# Design review: a minibinder against an Armatimonadota STAS domain

The target was a STAS domain-containing protein from Armatimonadota.

Target sequence: MYLLSLHEDRSLIEASLGGRVTADEVSVLLDEIDEIVDQFESQGFSLLIDHSLAKTMDQHARAQLADLKDACLSRGAMKIVTVVASDEEVARNVNERFHWAMEGREQYVLDSSRIEWPATKVARTSLAA

Starting binder: MLTKKELFEKLKKHPGTYKIRYFNEDGEVYTYRFVFDDGKLILPPLEEGKELSEEDFKELLEFLLETLKKIGPRLEKEEEN

Predicted complex (target, then binder):
């Protein structure tokens, strides 16, 4: 299951994942994020993914989440922050996505309260619709 | 522990669009909206008559409560700046 929230004032998309997370669920999440991004007129956005409360996330779900991050980066994600449950998960994710982590485009944390988001202008995409 | 009213006021001060989705074992998707009414958070289904079982809805509520506990302190810190 997931909670998805859009914070237009910060151009921030936040997704929190819980329970049994499957690859199909992550694929549906990407489709929904793509719909939100379509409403932004080619402007940058930031993404927060919190799966620290997920009870299960197998290799297929983790691979689909990596594909989701790649898709978001190609669509204009300026920074992706991922909240994980342990320091072991932090280290594993940094190793698997090393070039993005070293470029500061991806960050892995245990706690989202100390994140510095990139400065963006306030978006008013799709207001005429 | 935040009261329901305190949580409502925090969410109201931070405008955003909220949606929660539940995926059952058969791959069926259940979606709930957020409605704030008199210090309460109400979760009506997006599709009328498409509702989770009592047991699955309890799981969704537990997840939601844990998630909101993490969001609340972060929102307070952001307000201080």
């Amino acid at each position: 299951m997931y909670l998805l929230s859009l914070h237009e004032d910060r151009s921030l998309i936040e997704a929190s994942l819980g329970g049994r997370v499957t690859a199909d669920e992550v694929s549906v999440l990407l489709d929904e994020i793509d719909e939100i991004v379509d409403q932004f007129e080619s402007q940058g956005f930031s993404l927060l993914i919190d799966h620290s409360l997920a009870k299960t996330m197998d290799q297929h779900a983790r691979a689909q989440l990596a594909d989701l991050k790649d898709a978001c980066l190609s669509r204009g994600a300026m920074k992706i922050v991922t909240v994980v449950a342990s320091d072991e998960e932090v280290a594993r994710n940094v190793n698997e996505r090393f070039h993005w982590a070293m470029e500061g485009r991806e960050q892995y944390v245990l706690d989202s309260s100390r994140i510095e988001w990139p400065a963006t202008k306030v978006a008013r995409t799709s207001l005429a619709a | 522990m935040l009261t329901k009213k305190e949580l409502f006021e925090k969410l109201k001060k931070h405008p955003g669009t909220y949606k929660i989705r539940y995926f059952n074992e058969d791959g069926e998707v259940y979606t709930y909206r957020f409605v704030f009414d008199d210090g309460k958070l109400i979760l009506p289904p997006l599709e009328e008559g498409k509702e989770l079982s009592e047991e699955d809805f309890k799981e969704l509520l537990e997840f939601l409560l844990e998630t909101l506990k993490k969001i609340g302190p972060r929102l307070e810190k952001e307000e201080e700046n």

All structures and outcomes here were computed predictions, not measurements.

## The binder's second helix and first strand

For predicted binding, Pro15Lys+Arg74Gly was detrimental. Arg74, on the binder's second helix, had formed a salt bridge with target Glu14 and a hydrogen bond with target Ser112. Neither Gly74 nor the loop residue Lys15 held a contact, and the binder shifted. Losing arginine's reach and charge was the likelier cause, and the starting design stayed as the template.

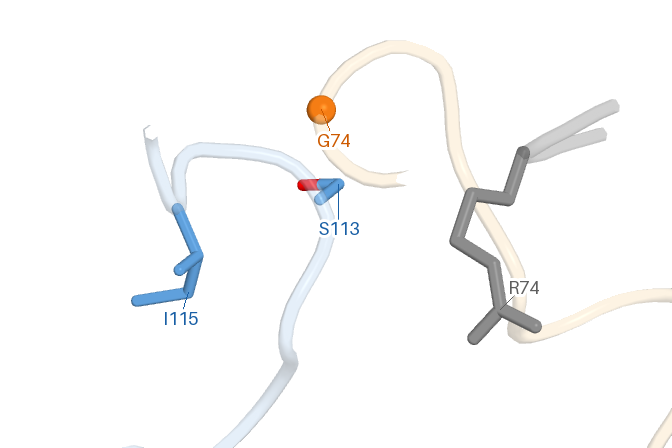
Arg74Gly near target Ser113 and Ile115, with the old binder overlaid on the new pose (old side chain gray, new residue orange, target blue). Only one of the repeated predictions is pictured each time, with dashes for its possible hydrogen bonds; the text goes by what most predictions agree on, which may be fewer bonds.

Next came Ile20Leu+Glu79Asp, and predicted affinity improved. On the binder's first strand, Leu20 rested against target Leu3 as isoleucine had, while position 79 held no lasting contact. Binder Glu59 gained a salt bridge to target Lys55. Leucine's shape may have seated the binder better, though neither substitution was isolated. Both entered the template.

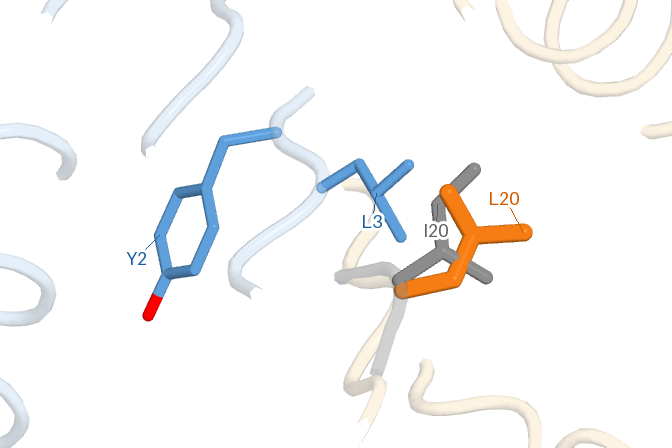
Ile20Leu beside target Tyr2 and Leu3.

With Pro15Gly+Phe63Trp swapped in, the binder was predicted to bind more strongly. Helical Phe63 had lain against target Met1, Tyr2, Ser16, Leu17, Gly18 and Leu53. The larger tryptophan also reached target Leu3 and hydrogen-bonded to the Leu17 backbone, which phenylalanine's ring cannot do. That plausibly helped, although Gly15, without touching the target, may have relaxed its loop. Both were carried forward.

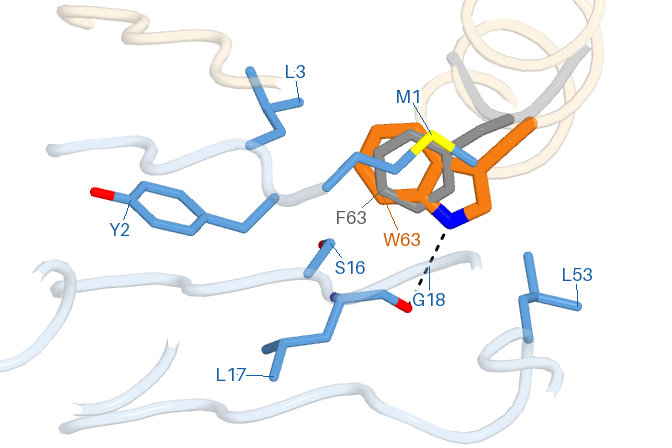
Phe63Trp among target Met1, Tyr2, Leu3, Ser16, Leu17, Gly18 and Leu53.

## The paired strands and target Glu32

Introducing Lys19Leu+Arg21Val+Leu60Met brought a steep decline in modelled binding. Binder strand residues Lys19 and Arg21 had both formed salt bridges with target Glu32. Their replacements kept the backbone hydrogen bonds to target Leu4 and Tyr2 but offered the acid no charge. On the helix, Met60 touched target Met1 as leucine had.

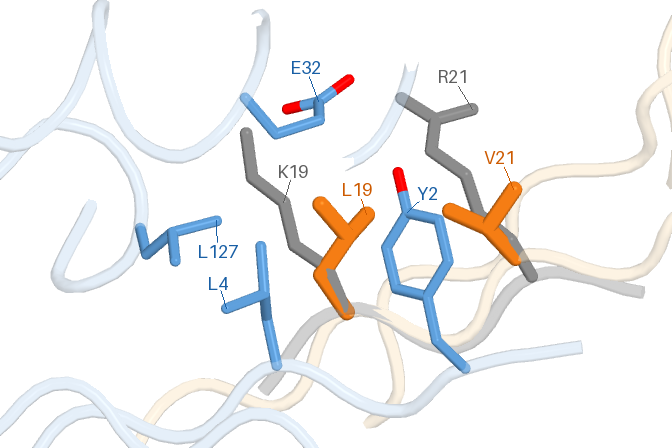
Lys19Leu+Arg21Val with target Tyr2, Leu4, Glu32 and Leu127.

As far as predicted binding went, Lys19Leu+Arg21Val was highly detrimental, so the previous loss had not required Leu60Met. Both salt bridges disappeared again, as did the backbone hydrogen bond from binder Thr17 to target Leu6, suggesting that the paired strands had loosened at one end.

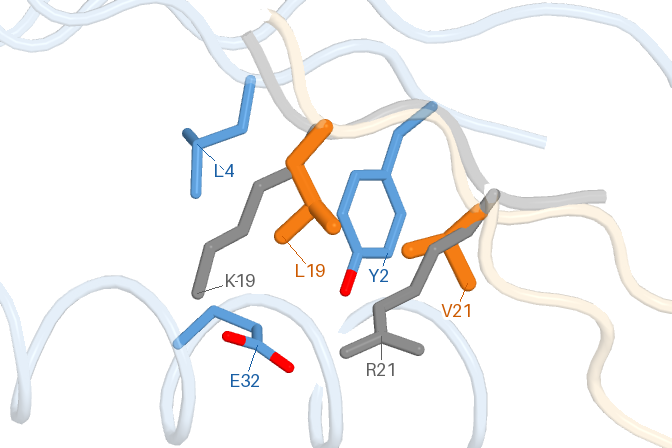
Lys19Leu+Arg21Val facing target Tyr2, Leu4 and Glu32.

The next mutant was Thr17Ala+Leu20Val, and computed affinity worsened. Ala17 preserved the backbone bond to target Leu6, and Val20 still met target Leu3. The shorter valine may have filled that space less well, or alanine may have weakened the strand, but the contacts did not distinguish these possibilities.

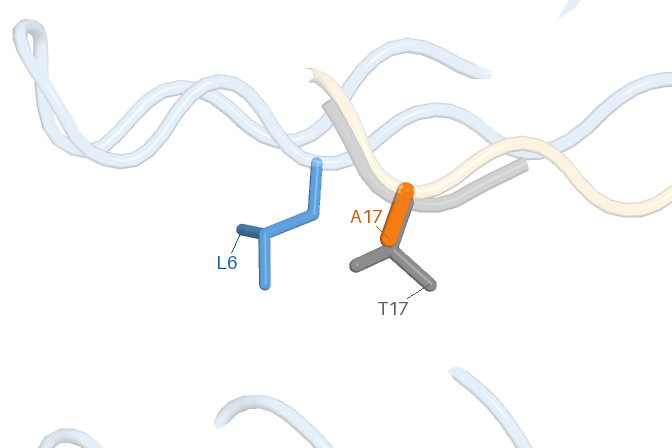
Thr17Ala opposite target Leu6.

Swapping in Lys19Leu+Gly49Asp+Leu60Met left a much weaker predicted binder. Leu19 gave up the salt bridge to target Glu32, and binder Thr17 again lost its backbone bond. Loop position 49 stayed off the target and Met60 stayed on target Met1. Keeping Arg21 was not enough to protect this mutant.

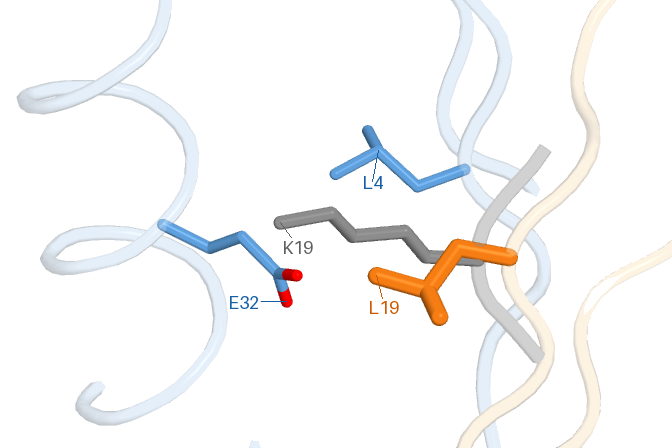
Lys19Leu beside target Leu4 and Glu32.

Arg21Val+Gly49Asp produced a large drop in expected binding. Val21 remained paired with target Tyr2 but lost arginine's additional hydrogen bond to it and the salt bridge to target Glu32. Asp49 made no lasting contact, yet replacing a loop glycine can strain a fold, so either substitution could have been responsible.

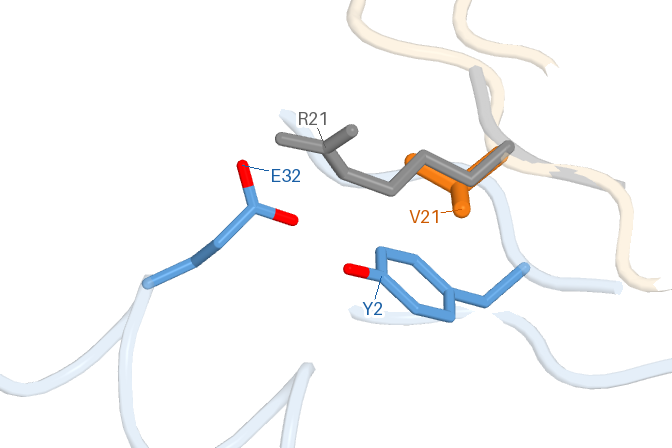
Arg21Val beside target Tyr2 and Glu32.

## The helix face and the target's His7 and Arg10

In terms of predicted binding, Leu20Tyr+Leu64Met+Lys70Ser was severely detrimental. Binder Leu20 and Leu64 had both leaned on target Leu3, while Lys70 had engaged target Asp50 and Ser52. The mutant could not be placed reliably on the target, so crowding around Leu3 and a missing salt bridge remained only conjectures.

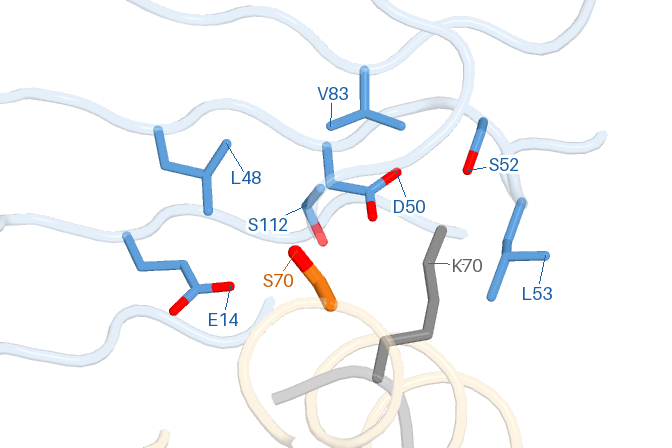
Lys70Ser, overlaid on the template's pose, near target Glu14, Asp50, Ser52 and Leu53.

With His14Trp+Glu78Val, modelled affinity worsened. On the binder's first helix, Trp14 traded a hydrogen bond to target Arg10 for packing against that residue and His7. On the second, Val78 lost glutamate's salt bridge to target Arg10 and hydrogen bond to target Trp117. This patch appeared to prefer polar partners.

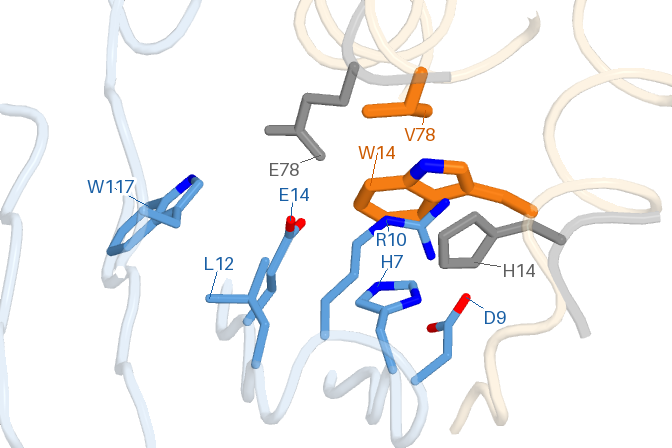
His14Trp+Glu78Val around target His7, Arg10 and Trp117.

Putting in Gly16Ile+Tyr18Asn made the binder weaker in the prediction. Binder Tyr18 had spanned target Leu3, Ser5 and His7. Asn18 kept Leu3 and hydrogen-bonded to Ser5, while Ile16 reached Ser5 and His7 from the adjoining loop. These contacts perhaps failed to make up for the aromatic surface or glycine's flexibility.

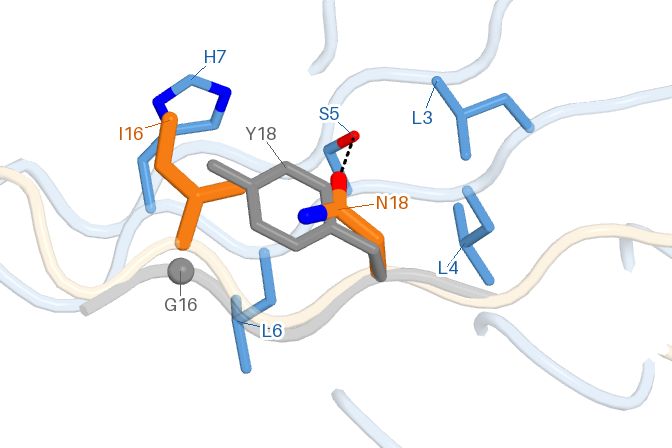
Gly16Ile+Tyr18Asn along target Leu3 to His7.

## The first strand and its surroundings

Introducing Arg21Val+Phe34Val+Glu47Asp gave an improvement in predicted binding, and this mutant became the template. Val21 kept its backbone bond and packing with target Tyr2 but lost the Glu32 bridge. In the binder's loops, Val34 only grazed target Leu3, where phenylalanine had rested, and position 47 remained uninvolved. The contacts did not explain the gain, though they showed that Arg21 was dispensable in this setting.

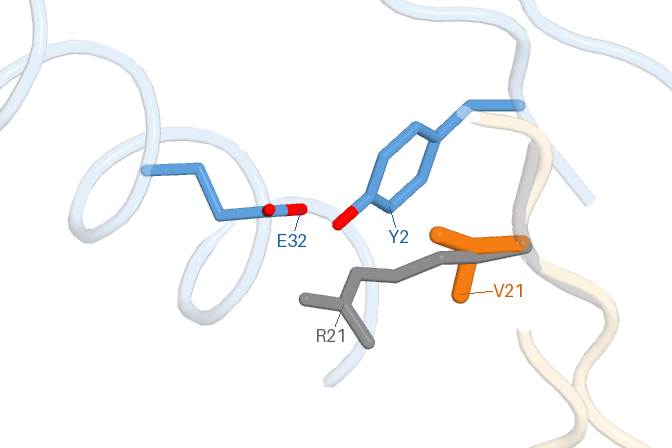
Arg21Val with target Tyr2 and Glu32.

For modelled binding, His14Asp+Lys19Leu+Leu41Pro was strongly detrimental. Leu19 lost the bridge to target Glu32, and although binder Lys4 picked up that acid, binder Thr17 and Tyr18 shed contacts. Neither Asp14 nor Pro41 engaged the target, but a proline within a strand may also have disturbed the binder's fold.

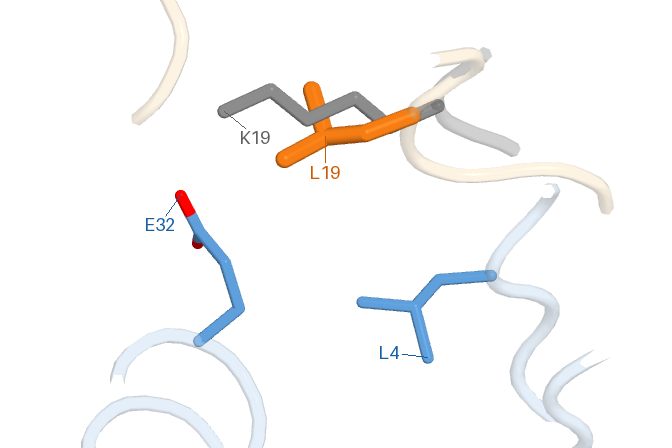
Lys19Leu against target Leu4 and Glu32.

Lys19Leu+Thr31Gly+Glu80Asn followed, and predicted affinity fell sharply. Leu19 retained only its backbone bond to target Leu4, leaving Glu32 altogether. Binder positions 31 and 80 had no lasting target contact before or after, although glycine could have destabilized the second strand.

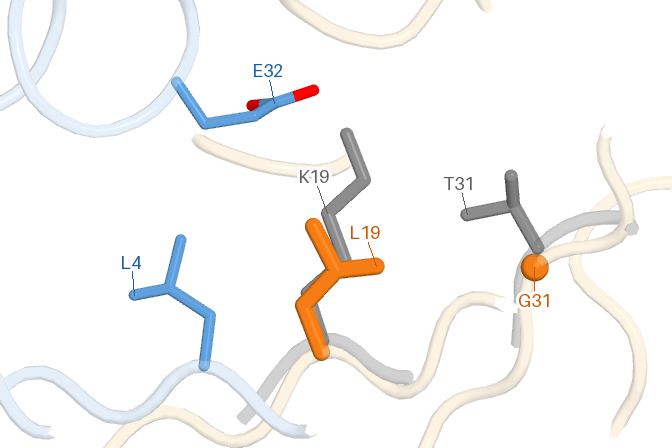
Lys19Leu+Thr31Gly with target Leu4 and Glu32.

With His14Asp+Lys19Leu in place, the binder was expected to bind far more weakly. Position 14 went from brushing target Arg10 to brushing target His7, and Leu19 again lost Glu32. A salt bridge that the template made between binder Asp79 and target Arg10 also disappeared. Lost charge pairing was a plausible cause.

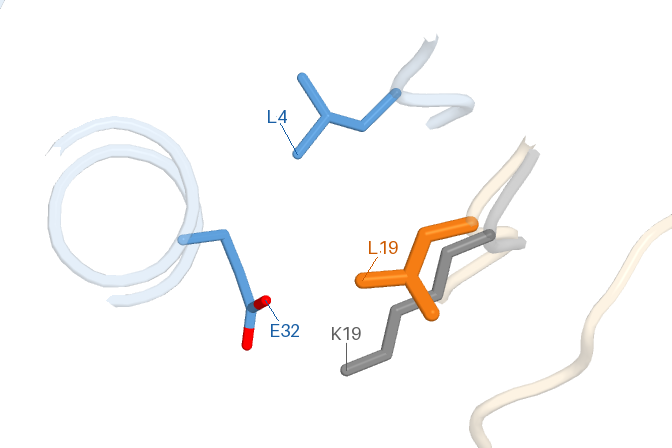
Lys19Leu near target Leu4 and Glu32.

Introducing Lys19Leu+Pro73Glu gave no real shift in computed binding, and the template was kept. Leu19 lost the Glu32 bridge here too, and position 73 never engaged the target. Removing a proline from the binder's second helix may have offset the cost, or the bridge may have mattered less than the other mutants suggested.

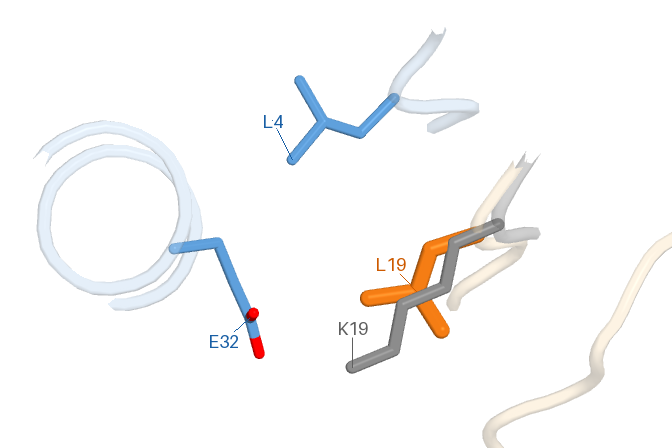
Lys19Leu alongside target Leu4 and Glu32.

## The flanks of the interface

As for predicted binding, Phe23Tyr+Glu25Leu was about neutral and was not adopted. On the binder strand, Phe23 had touched target Tyr2, Glu25 and Val28, whereas Tyr23 kept only target Glu25. The binder's new loop leucine just skimmed target Arg20. This edge seemed to tolerate some loss of packing.

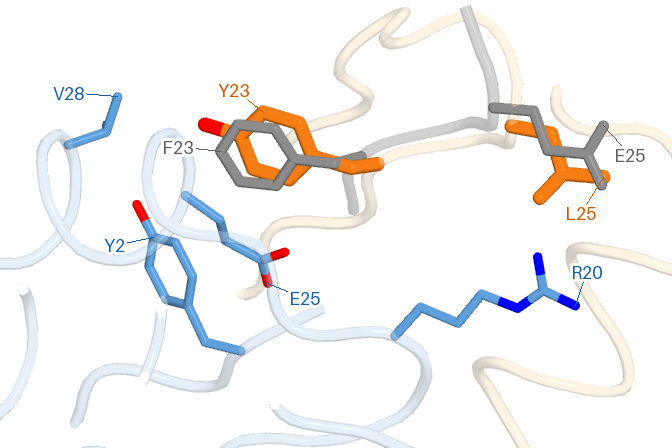
Binder Phe23Tyr+Glu25Leu near target Tyr2, Arg20, Glu25 and Val28.

With Leu20Ile+Arg74Thr, modelled affinity worsened greatly. Ile20 made only glancing contact with target Tyr2 and Leu3, and Thr74 lost arginine's salt bridge to target Glu14 and its packing against Ser112. Both changes echoed earlier results at these positions, so the blame could not be divided.

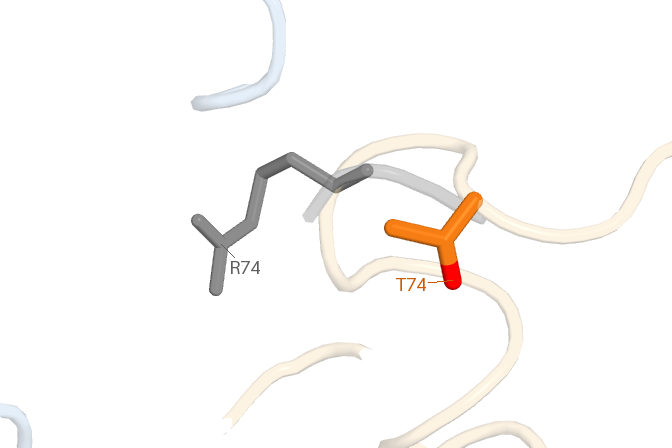
Arg74Thr, with the old binder overlaid on the new pose and no target residue near enough to draw.

## The interface as a whole

The best design carried Pro15Gly+Ile20Leu+Arg21Val+Phe34Val+Glu47Asp+Phe63Trp+Glu79Asp. It was predicted to bind far better than the starting design, with a confidently modelled interface.

Final binder: MLTKKELFEKLKKHGGTYKLVYFNEDGEVYTYRVVFDDGKLILPPLDEGKELSEEDFKELLEWLLETLKKIGPRLEKEDEN

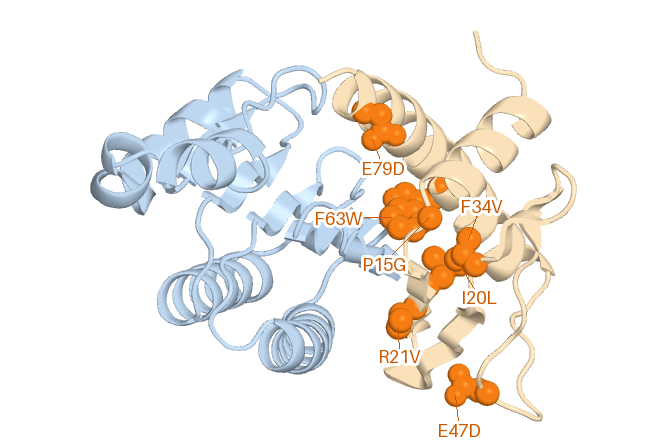
The final complex, with the target pale blue, the binder pale orange and side chains that differ from the start as orange spheres.

The predictions favored a binder strand paired through the backbone at positions 17, 19 and 21 with target Leu6, Leu4 and Tyr2. Around it they favored hydrophobic cover for target Met1 to Leu3, notably from binder Tyr18, Leu20, Leu64 and Trp63, whose indole also bonded to the backbone of target Leu17. Mutants that replaced Leu20 with valine, isoleucine or tyrosine all fared worse, whereas position 21 could accept valine and position 23 tyrosine.

They also favored complementary charges: binder Lys19, Lys70 and Arg74 facing target Glu32, Asp50 and Glu14, and binder acids at 59, 78 and 79 facing target Lys55 and Arg10. The predictions argued against short side chains at 70 or 74, a hydrophobic residue at 78 and, except alongside Pro73Glu, leucine at 19. Because every mutant combined substitutions, each single-position preference remained an inference.